Nanobody mutations against a charged helical face of olive Membrin-11-like

The site on Membrin-11-like, from Olea europaea subsp. europaea, is a helical surface where leucines lie among lysines, arginines and acidic residues. A binder must cover the nonpolar patches without stranding the neighbouring charges away from water or a partner. All structures and binding effects here are inferred by computation, and none is observed experimentally.

Target sequence: MATGGGGNLSELYSNSKRLLLKTRDALERLERLEYKSSSVSSSLSTSNGVVSGTSDDPSIVIRRDIIQIQSLCSDMDRLWRSIAAKSQRDLWKIKVKQVAEEVDSLKASLDKYVSRHQ

Starting nanobody: QVQLQESGGGLVQAGGSLRLSCAASGTDISLYIFGWYRQAPGKQREWVAGIASFGLTLYADFVKGRFTISRDNAKNTVFLQMNSLKPEDTAVYYCNRGGGFFSEDTDPWGKGTQVTVSS

This is the structural model for those sequences.
């Protein structure tokens, strides 16, 4: 599963940061639509419990992307530990830790959003 | 359907500057994340910079403060300001909506715009 050296680590890191940007953007969009729907559609949306957001529910897509970032973090965590040069190992430890903290924050925000809509 | 047209490339000497444009039609750029990518001959396309719909930006490490991604919603256009250009920046530059890395983005790639940096 986890393979490679510094080149692979750099690629995984780049992919994780780009996916973080995508995920943060999607979550902010989802929360903004919630606000618009709550404040505007209080007179519109009170029909039966129709499930309209079936196959491409934005919260499900965001959850999938968070899981992917967590998988990237796990792979990066194994890779940086095997770096021989201490200065590079310490640098990558910090970079990977920052990604893990960012994805944990997004997960918490999504969990809060999902909790509000159960 | 979304169409993206890149322009602004050209031949420039090392240390010079270029401003790339990505004109969009069929979409409102203010609603989407956009990215700039580049591909040198015989190499894989690599991500350069991204801009979220709410304005947050991210850059590849090799950029090192030399490039700035921005957008002008009134012109429905995304930009890449490229300063302190180096010969290794020579590539065809592309823009694309949606990030284009893990998801199944449906937008086709444009033709790109050639940037050539001479020493």
């Amino acid at each position: 599963m986890a393979t490679g050296g510094g080149g692979n680590l750099s690629e995984l890191y780049s992919n994780s940061k780009r996916l973080l940007l995508k995920t943060r953007d999607a979550l902010e969009r989802l929360e903004r639509l919630e606000y618009k729907s709550s404040s505007v559609s209080s007179s519109l949306s009170t029909s039966n419990g129709v499930v309209s957001g079936t196959s491409d529910d934005p919260s499900i897509v965001i959850r999938r992307d968070i899981i992917q970032i967590q998988s990237l973090c796990s792979d990066m965590d194994r890779l940086w530990r095997s770096i021989a040069a201490k200065s590079q190992r310490d640098l990558w430890k910090i970079k990977v830790k920052q990604v893990a903290e960012e994805v944990d924050s997004l997960k918490a925000s999504l969990d809060k959003y999902v909790s509000r809509h159960q | 359907q979304v169409q993206l047209q890149e322009s602004g490339g050209g031949l420039v000497q090392a240390g010079g500057s270029l401003r790339l444009s990505c004109a969009a039609s069929g979409t409102d750029i203010s609603l989407y994340i956009f990215g700039w990518y580049r591909q040198a001959p015989g190499k894989q396309r690599e991500w350069v910079a991204g801009i979220a719909s709410f304005g947050l930006t991210l850059y590849a490490d090799f950029v090192k403060g030399r490039f700035t991604i921005s957008r002008d919603n009134a012109k429905n256009t995304v930009f890449l300001q490229m300063n302190s250009l180096k010969p290794e920046d020579t590539a065809v530059y592309y823009c694309n909506r949606g990030g284009g890395f893990f998801s199944e983005d449906t937008d086709p790639w444009g033709k790109g715009t050639q940037v050539t940096v001479s020493s």

Numbering is sequential along each chain, without an antibody scheme. Each round mutates the reference, meaning the best design so far.

Round 1 makes L31E in CDR1, where Leu31 hydrogen-bonds through its backbone to the target's Arg29. Against the reference, the predicted advantage goes to the variant. Glu31 keeps that bond and adds a salt bridge to Arg29, a likely source of the gain. The pose also shifts: framework Trp47 reaches the target's Ser14 and Lys17, and Asp61 bonds to its Ser10, while CDR3 gives up some packing. L31E enters the reference.

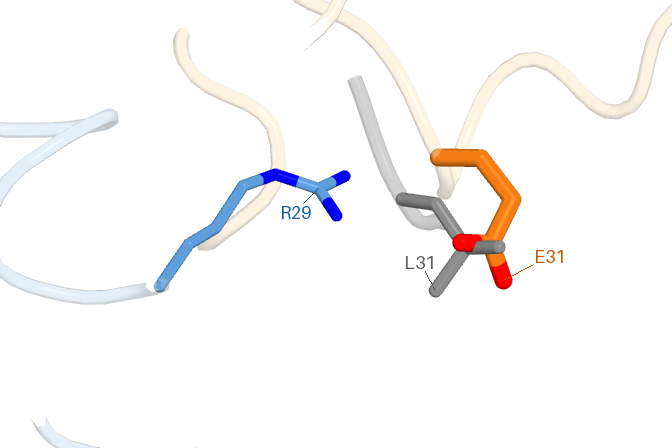
L31E beside the target's Arg29, with the old side chain gray, the new one orange and target residues blue. Throughout, dashed lines are the polar contacts of just the one model drawn; a bond that most other predictions lack is treated as absent in the text.

Round 2 tries G99N in CDR3, where Gly99 now has no consistent target contact. Predicted affinity goes down. Asn99 rests against the target's Arg18 and forms a backbone hydrogen bond to it, but the binder moves and loses the recently gained Trp47 and Asp61 contacts. That trade may explain the drop, and Gly99 stays.

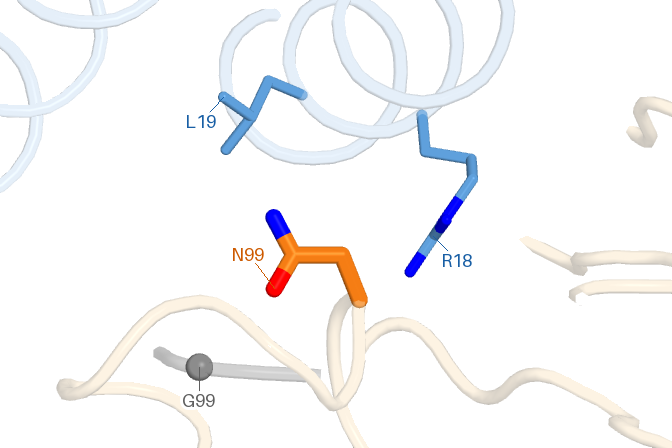
G99N near the target's Arg18 and Leu19, with the old binder laid onto the new pose.

Round 3 tests S53A in CDR2. Ser53 hydrogen-bonds to the target's Asp25 and Arg29, and its backbone also bonds to Asp25. With Ala53 in place, the target is predicted to be engaged far worse. No reliable pose emerges, but losing the hydroxyl that serves both charged residues is a plausible cause.

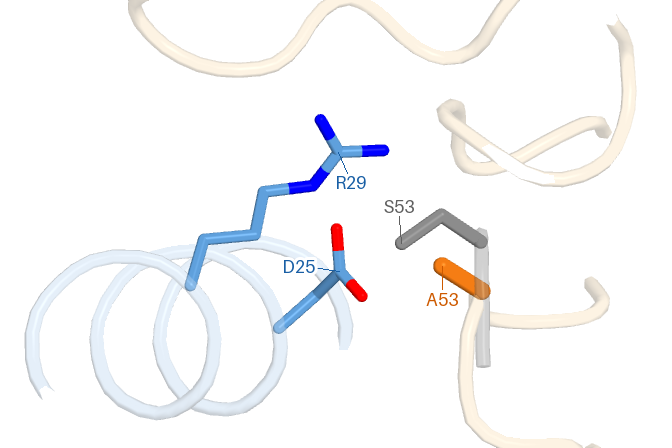
S53A with the target's Asp25 and Arg29.

Round 4 makes F54L in CDR2, where Phe54 lies against the target's Arg24, Asp25 and Glu28. Should the binder carry leucine here, its affinity is expected to fall sharply. The model cannot place this variant with confidence. A flat ring may cover the nonpolar stems of these charged side chains better than a smaller, branched group.

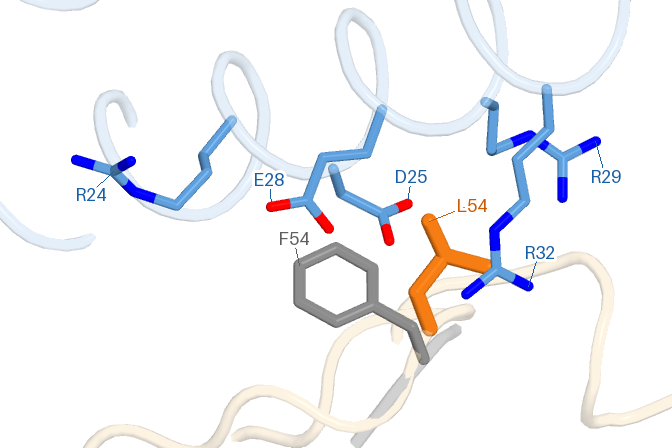
F54L among the target's Arg24, Asp25, Glu28, Arg29 and Arg32.

Round 5 tests I33H in CDR1, where Ile33 touches the target's Leu21, Lys22 and Asp25. The computed verdict is a severely impaired binder, with no dependable pose. A polar, flat imidazole probably fits poorly where an aliphatic side chain meets leucine and the stem of a lysine.

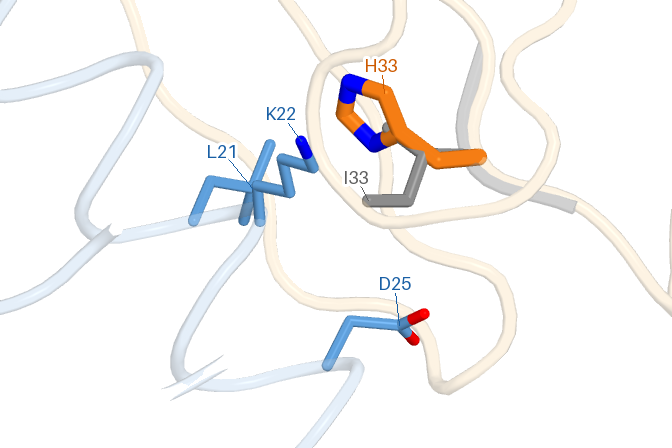
I33H near the target's Leu21, Lys22 and Asp25, with the variant laid onto the earlier design's pose.

Round 6 makes S53D, replacing the hydroxyl bonded to the target's Asp25 and Arg29. The prediction favors the reference by a wide margin. The variant's placement is uncertain, though a carboxylate would presumably repel Asp25 and could not donate a hydrogen bond to it.

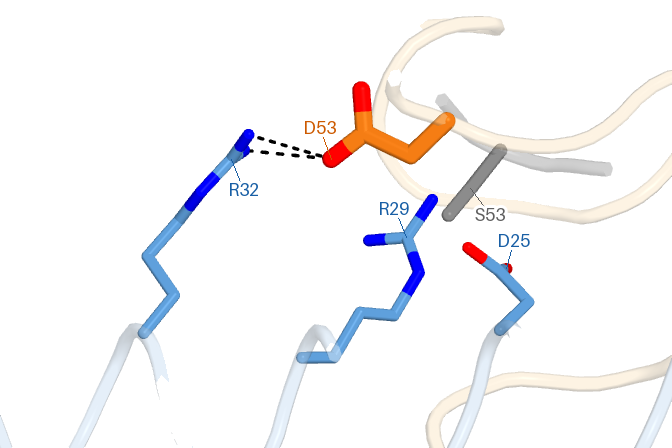
S53D with the target's Asp25, Arg29 and Arg32.

Round 7 tries F54N on the ring that covers the target's Arg24, Asp25 and Glu28. Predicted affinity drops steeply, and no trustworthy complex results. A small amide likely cannot replace the broad surface of the ring.

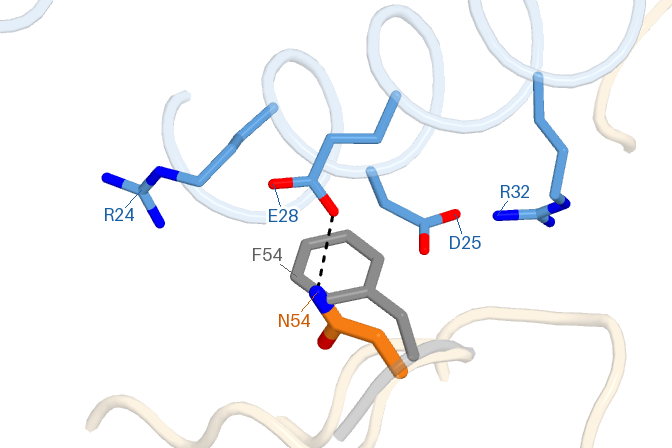
F54N among the target's Arg24, Asp25, Glu28 and Arg32.

Round 8 tests S53N at the serine linking the target's Asp25 and Arg29. With Asn53, modelled engagement is much poorer, and the pose is unresolved. Asparagine can donate and accept hydrogen bonds, so the difficulty may be its size or geometry.

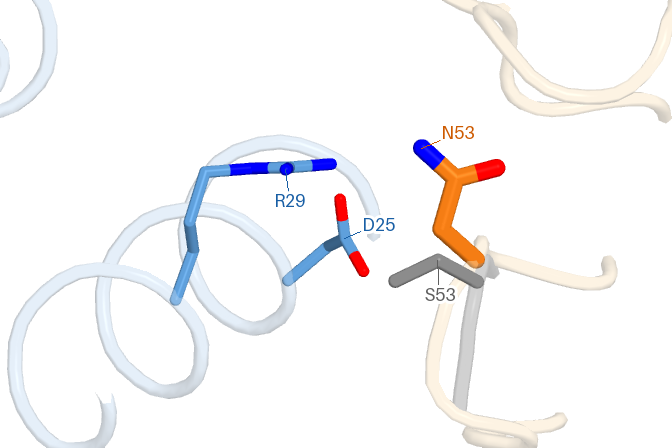
S53N with the target's Asp25 and Arg29.

Round 9 makes F54Y, adding a hydroxyl to the ring against the target's Arg24, Asp25 and Glu28. A binder carrying it is expected to lose much of its affinity. There is no credible pose to explain why, but aromatic character alone appears insufficient. The hydroxyl may lack room or be costly to bury.

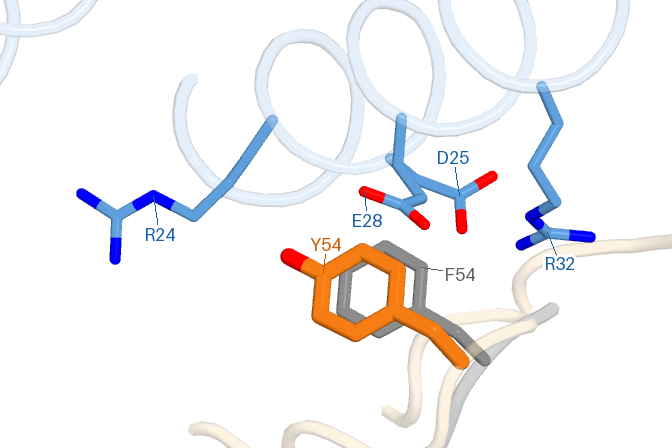
F54Y among the target's Arg24, Asp25, Glu28 and Arg32.

Round 10 tests L58D in CDR2, where Leu58 contacts the target's Lys17 and Leu21. The computed verdict is an improved binder. Asp58 gives up Leu21 but stays against Lys17 and forms a salt bridge with it, which seems to outweigh the lost nonpolar contact. The binder's Leu56 also reaches the target's Arg24, and a like-charge approach between binder Lys64 and target Lys95 disappears. The reference becomes L31E/L58D.

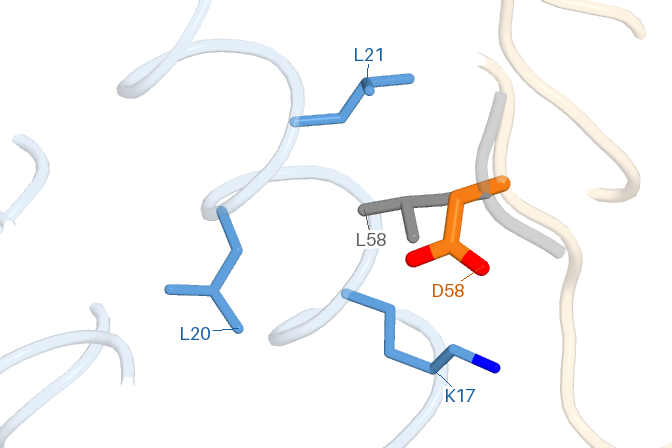
L58D with the target's Lys17, Leu20 and Leu21.

Round 11 applies S53A to this reference, in which Ser53 still bonds to the target's Asp25 and Arg29. The reference holds a large predicted advantage. Ala53 retains only the backbone bond to Asp25, and the binder's Ile33, Trp47 and Tyr59 each lose a contact. This suggests that the hydroxyl helps seat the wider interface.

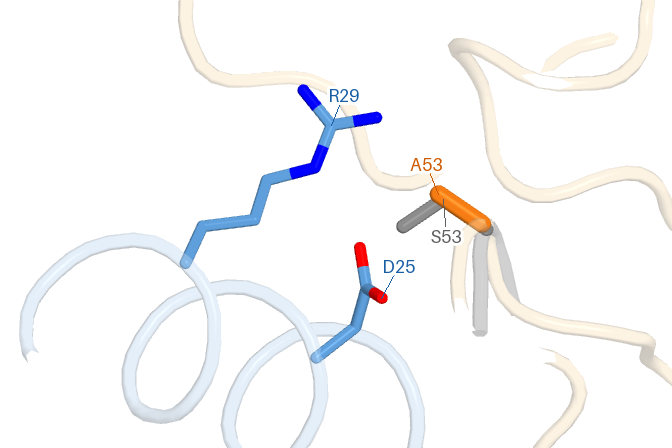
S53A on the L31E/L58D design, with the target's Asp25 and Arg29.

Round 12 tries F54S, with Phe54 now lying against the target's Glu28, Arg29 and Arg32. Predicted affinity is far lower. Ser54 hydrogen-bonds to Asp25 through both side chain and backbone, but the pose shifts, the binder's Glu31 and Ser53 lose backbone bonds, and Asp58 loses its packing against the target's Lys17. The new bonds apparently cannot make up for the ring.

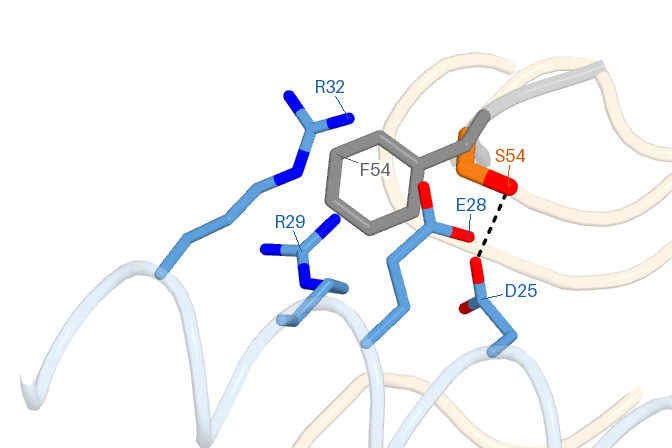
F54S among the target's Asp25, Glu28, Arg29 and Arg32.

Round 13 applies G99N to L31E/L58D, where Gly99 only grazes the target's Lys22. With Asn99 in place, the target is predicted to be engaged better. The asparagine merely brushes Arg29, so its own contacts do not explain the gain. Elsewhere, the binder's Ile33 picks up the target's Asp25 and Phe54 picks up Arg24 and Asp25, while Glu31, Ser53 and Phe54 each lose a contact with Arg29. The effect may be indirect and, given round 2, dependent on the rest of the binder. The reference becomes L31E/L58D/G99N.

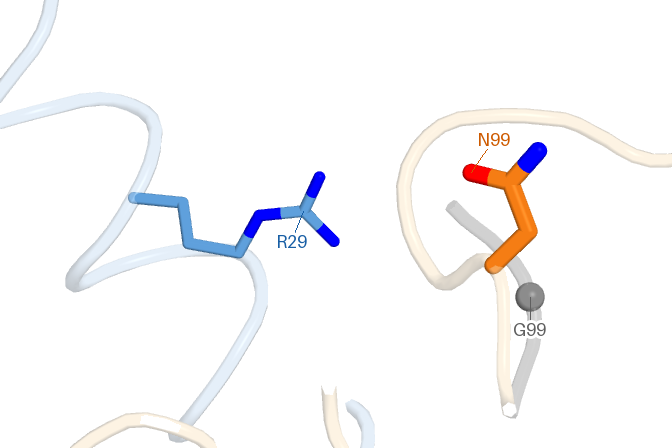
G99N near the target's Arg29, with the old binder laid onto the new pose.

Round 14 makes S53N on this background, where Ser53 bonds to the target's Asp25 and Arg32. Should the binder carry it, affinity is again expected to fall sharply. No convincing pose is found, consistent with a position too confined for an amide.

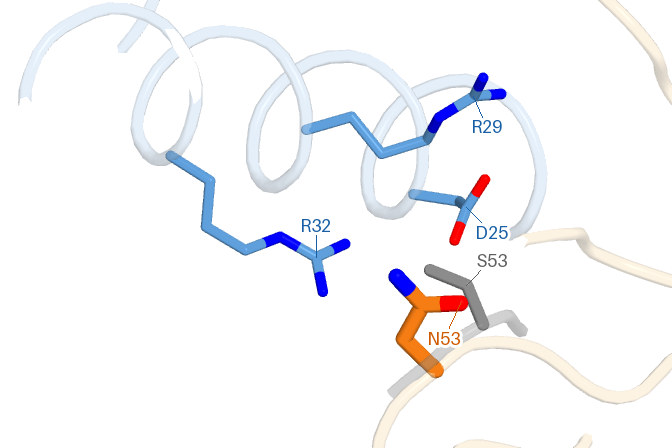
S53N near the target's Asp25, Arg29 and Arg32, with the variant laid onto the earlier design's pose.

Round 15 tests L56D in CDR2, where Leu56 touches the target's Leu21. The computed verdict is a roughly equivalent binder. Asp56 forms a salt bridge with the target's Arg24 but loses Leu21 and sits near the like-charged Glu28, and the binder's Phe54 moves its contacts toward Arg29 and Arg32. Gains and costs probably cancel, and Leu56 stays.

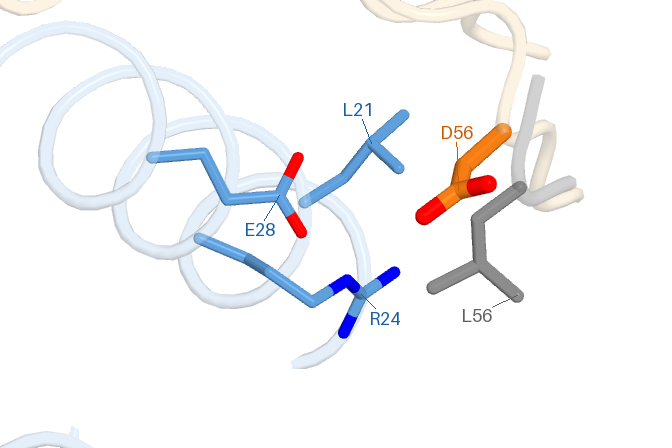
L56D with the target's Leu21, Arg24 and Glu28.

Round 16 makes D58Q at the aspartate paired with the target's Lys17. The predicted advantage goes to the reference. Gln58 touches Leu21 but loses Lys17. The variant is behind even though binder Glu31 regains its backbone bond to target Arg29 and binder Glu104 pairs with target Arg64. As with leucine, a neutral residue seems to serve this position less well than an acid.

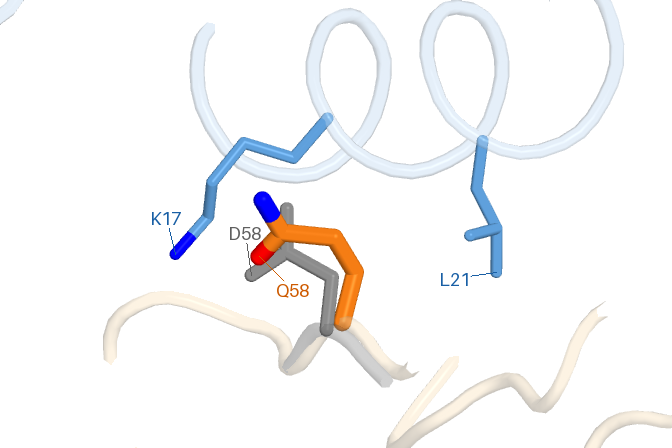
D58Q with the target's Lys17 and Leu21.

The best design overall is L31E/L58D/G99N, predicted to bind far better than the starting nanobody and modelled with a confident interface.

Final sequence: QVQLQESGGGLVQAGGSLRLSCAASGTDISEYIFGWYRQAPGKQREWVAGIASFGLTDYADFVKGRFTISRDNAKNTVFLQMNSLKPEDTAVYYCNRGNGFFSEDTDPWGKGTQVTVSS

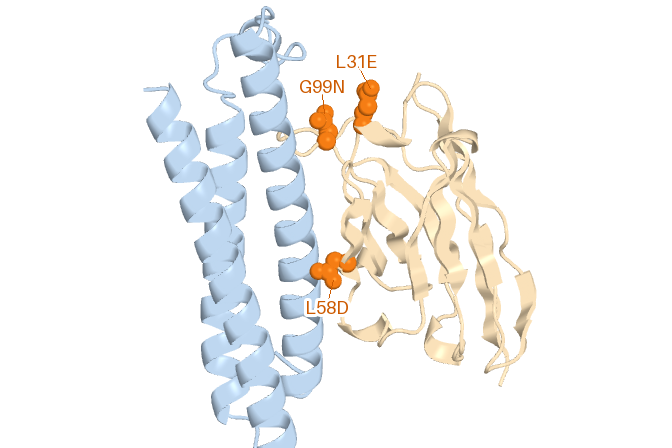
The final complex, with the target pale blue, the binder pale orange and the side chains changed from the start as orange spheres.

The predictions favor a binder centred on the target's helix from Lys17 to Arg32. Binder position 53 calls for serine, whose small hydroxyl bonds to the target's Asp25 and a nearby arginine. Position 54 calls for phenylalanine over the stems of the target's charged residues, and position 33 favors aliphatic isoleucine against Leu21 and Lys22. Framework Trp47 and Asp61 and CDR3 Phe101 and Phe102 extend the modelled interface but are untested.

Around this core, the predictions favor an acid at binder position 58, facing the target's Lys17. Glutamate at 31 helps when introduced, although its Arg29 contacts are not evident in the final model, and asparagine at 99 helps only on the background that includes Asp58. An acid at 56 brings no net gain, probably because the target's Glu28 lies near Arg24. The changes to avoid are removing or enlarging the Ser53 hydroxyl side chain, replacing Phe54 even with tyrosine, putting histidine at 33 and neutralizing Asp58.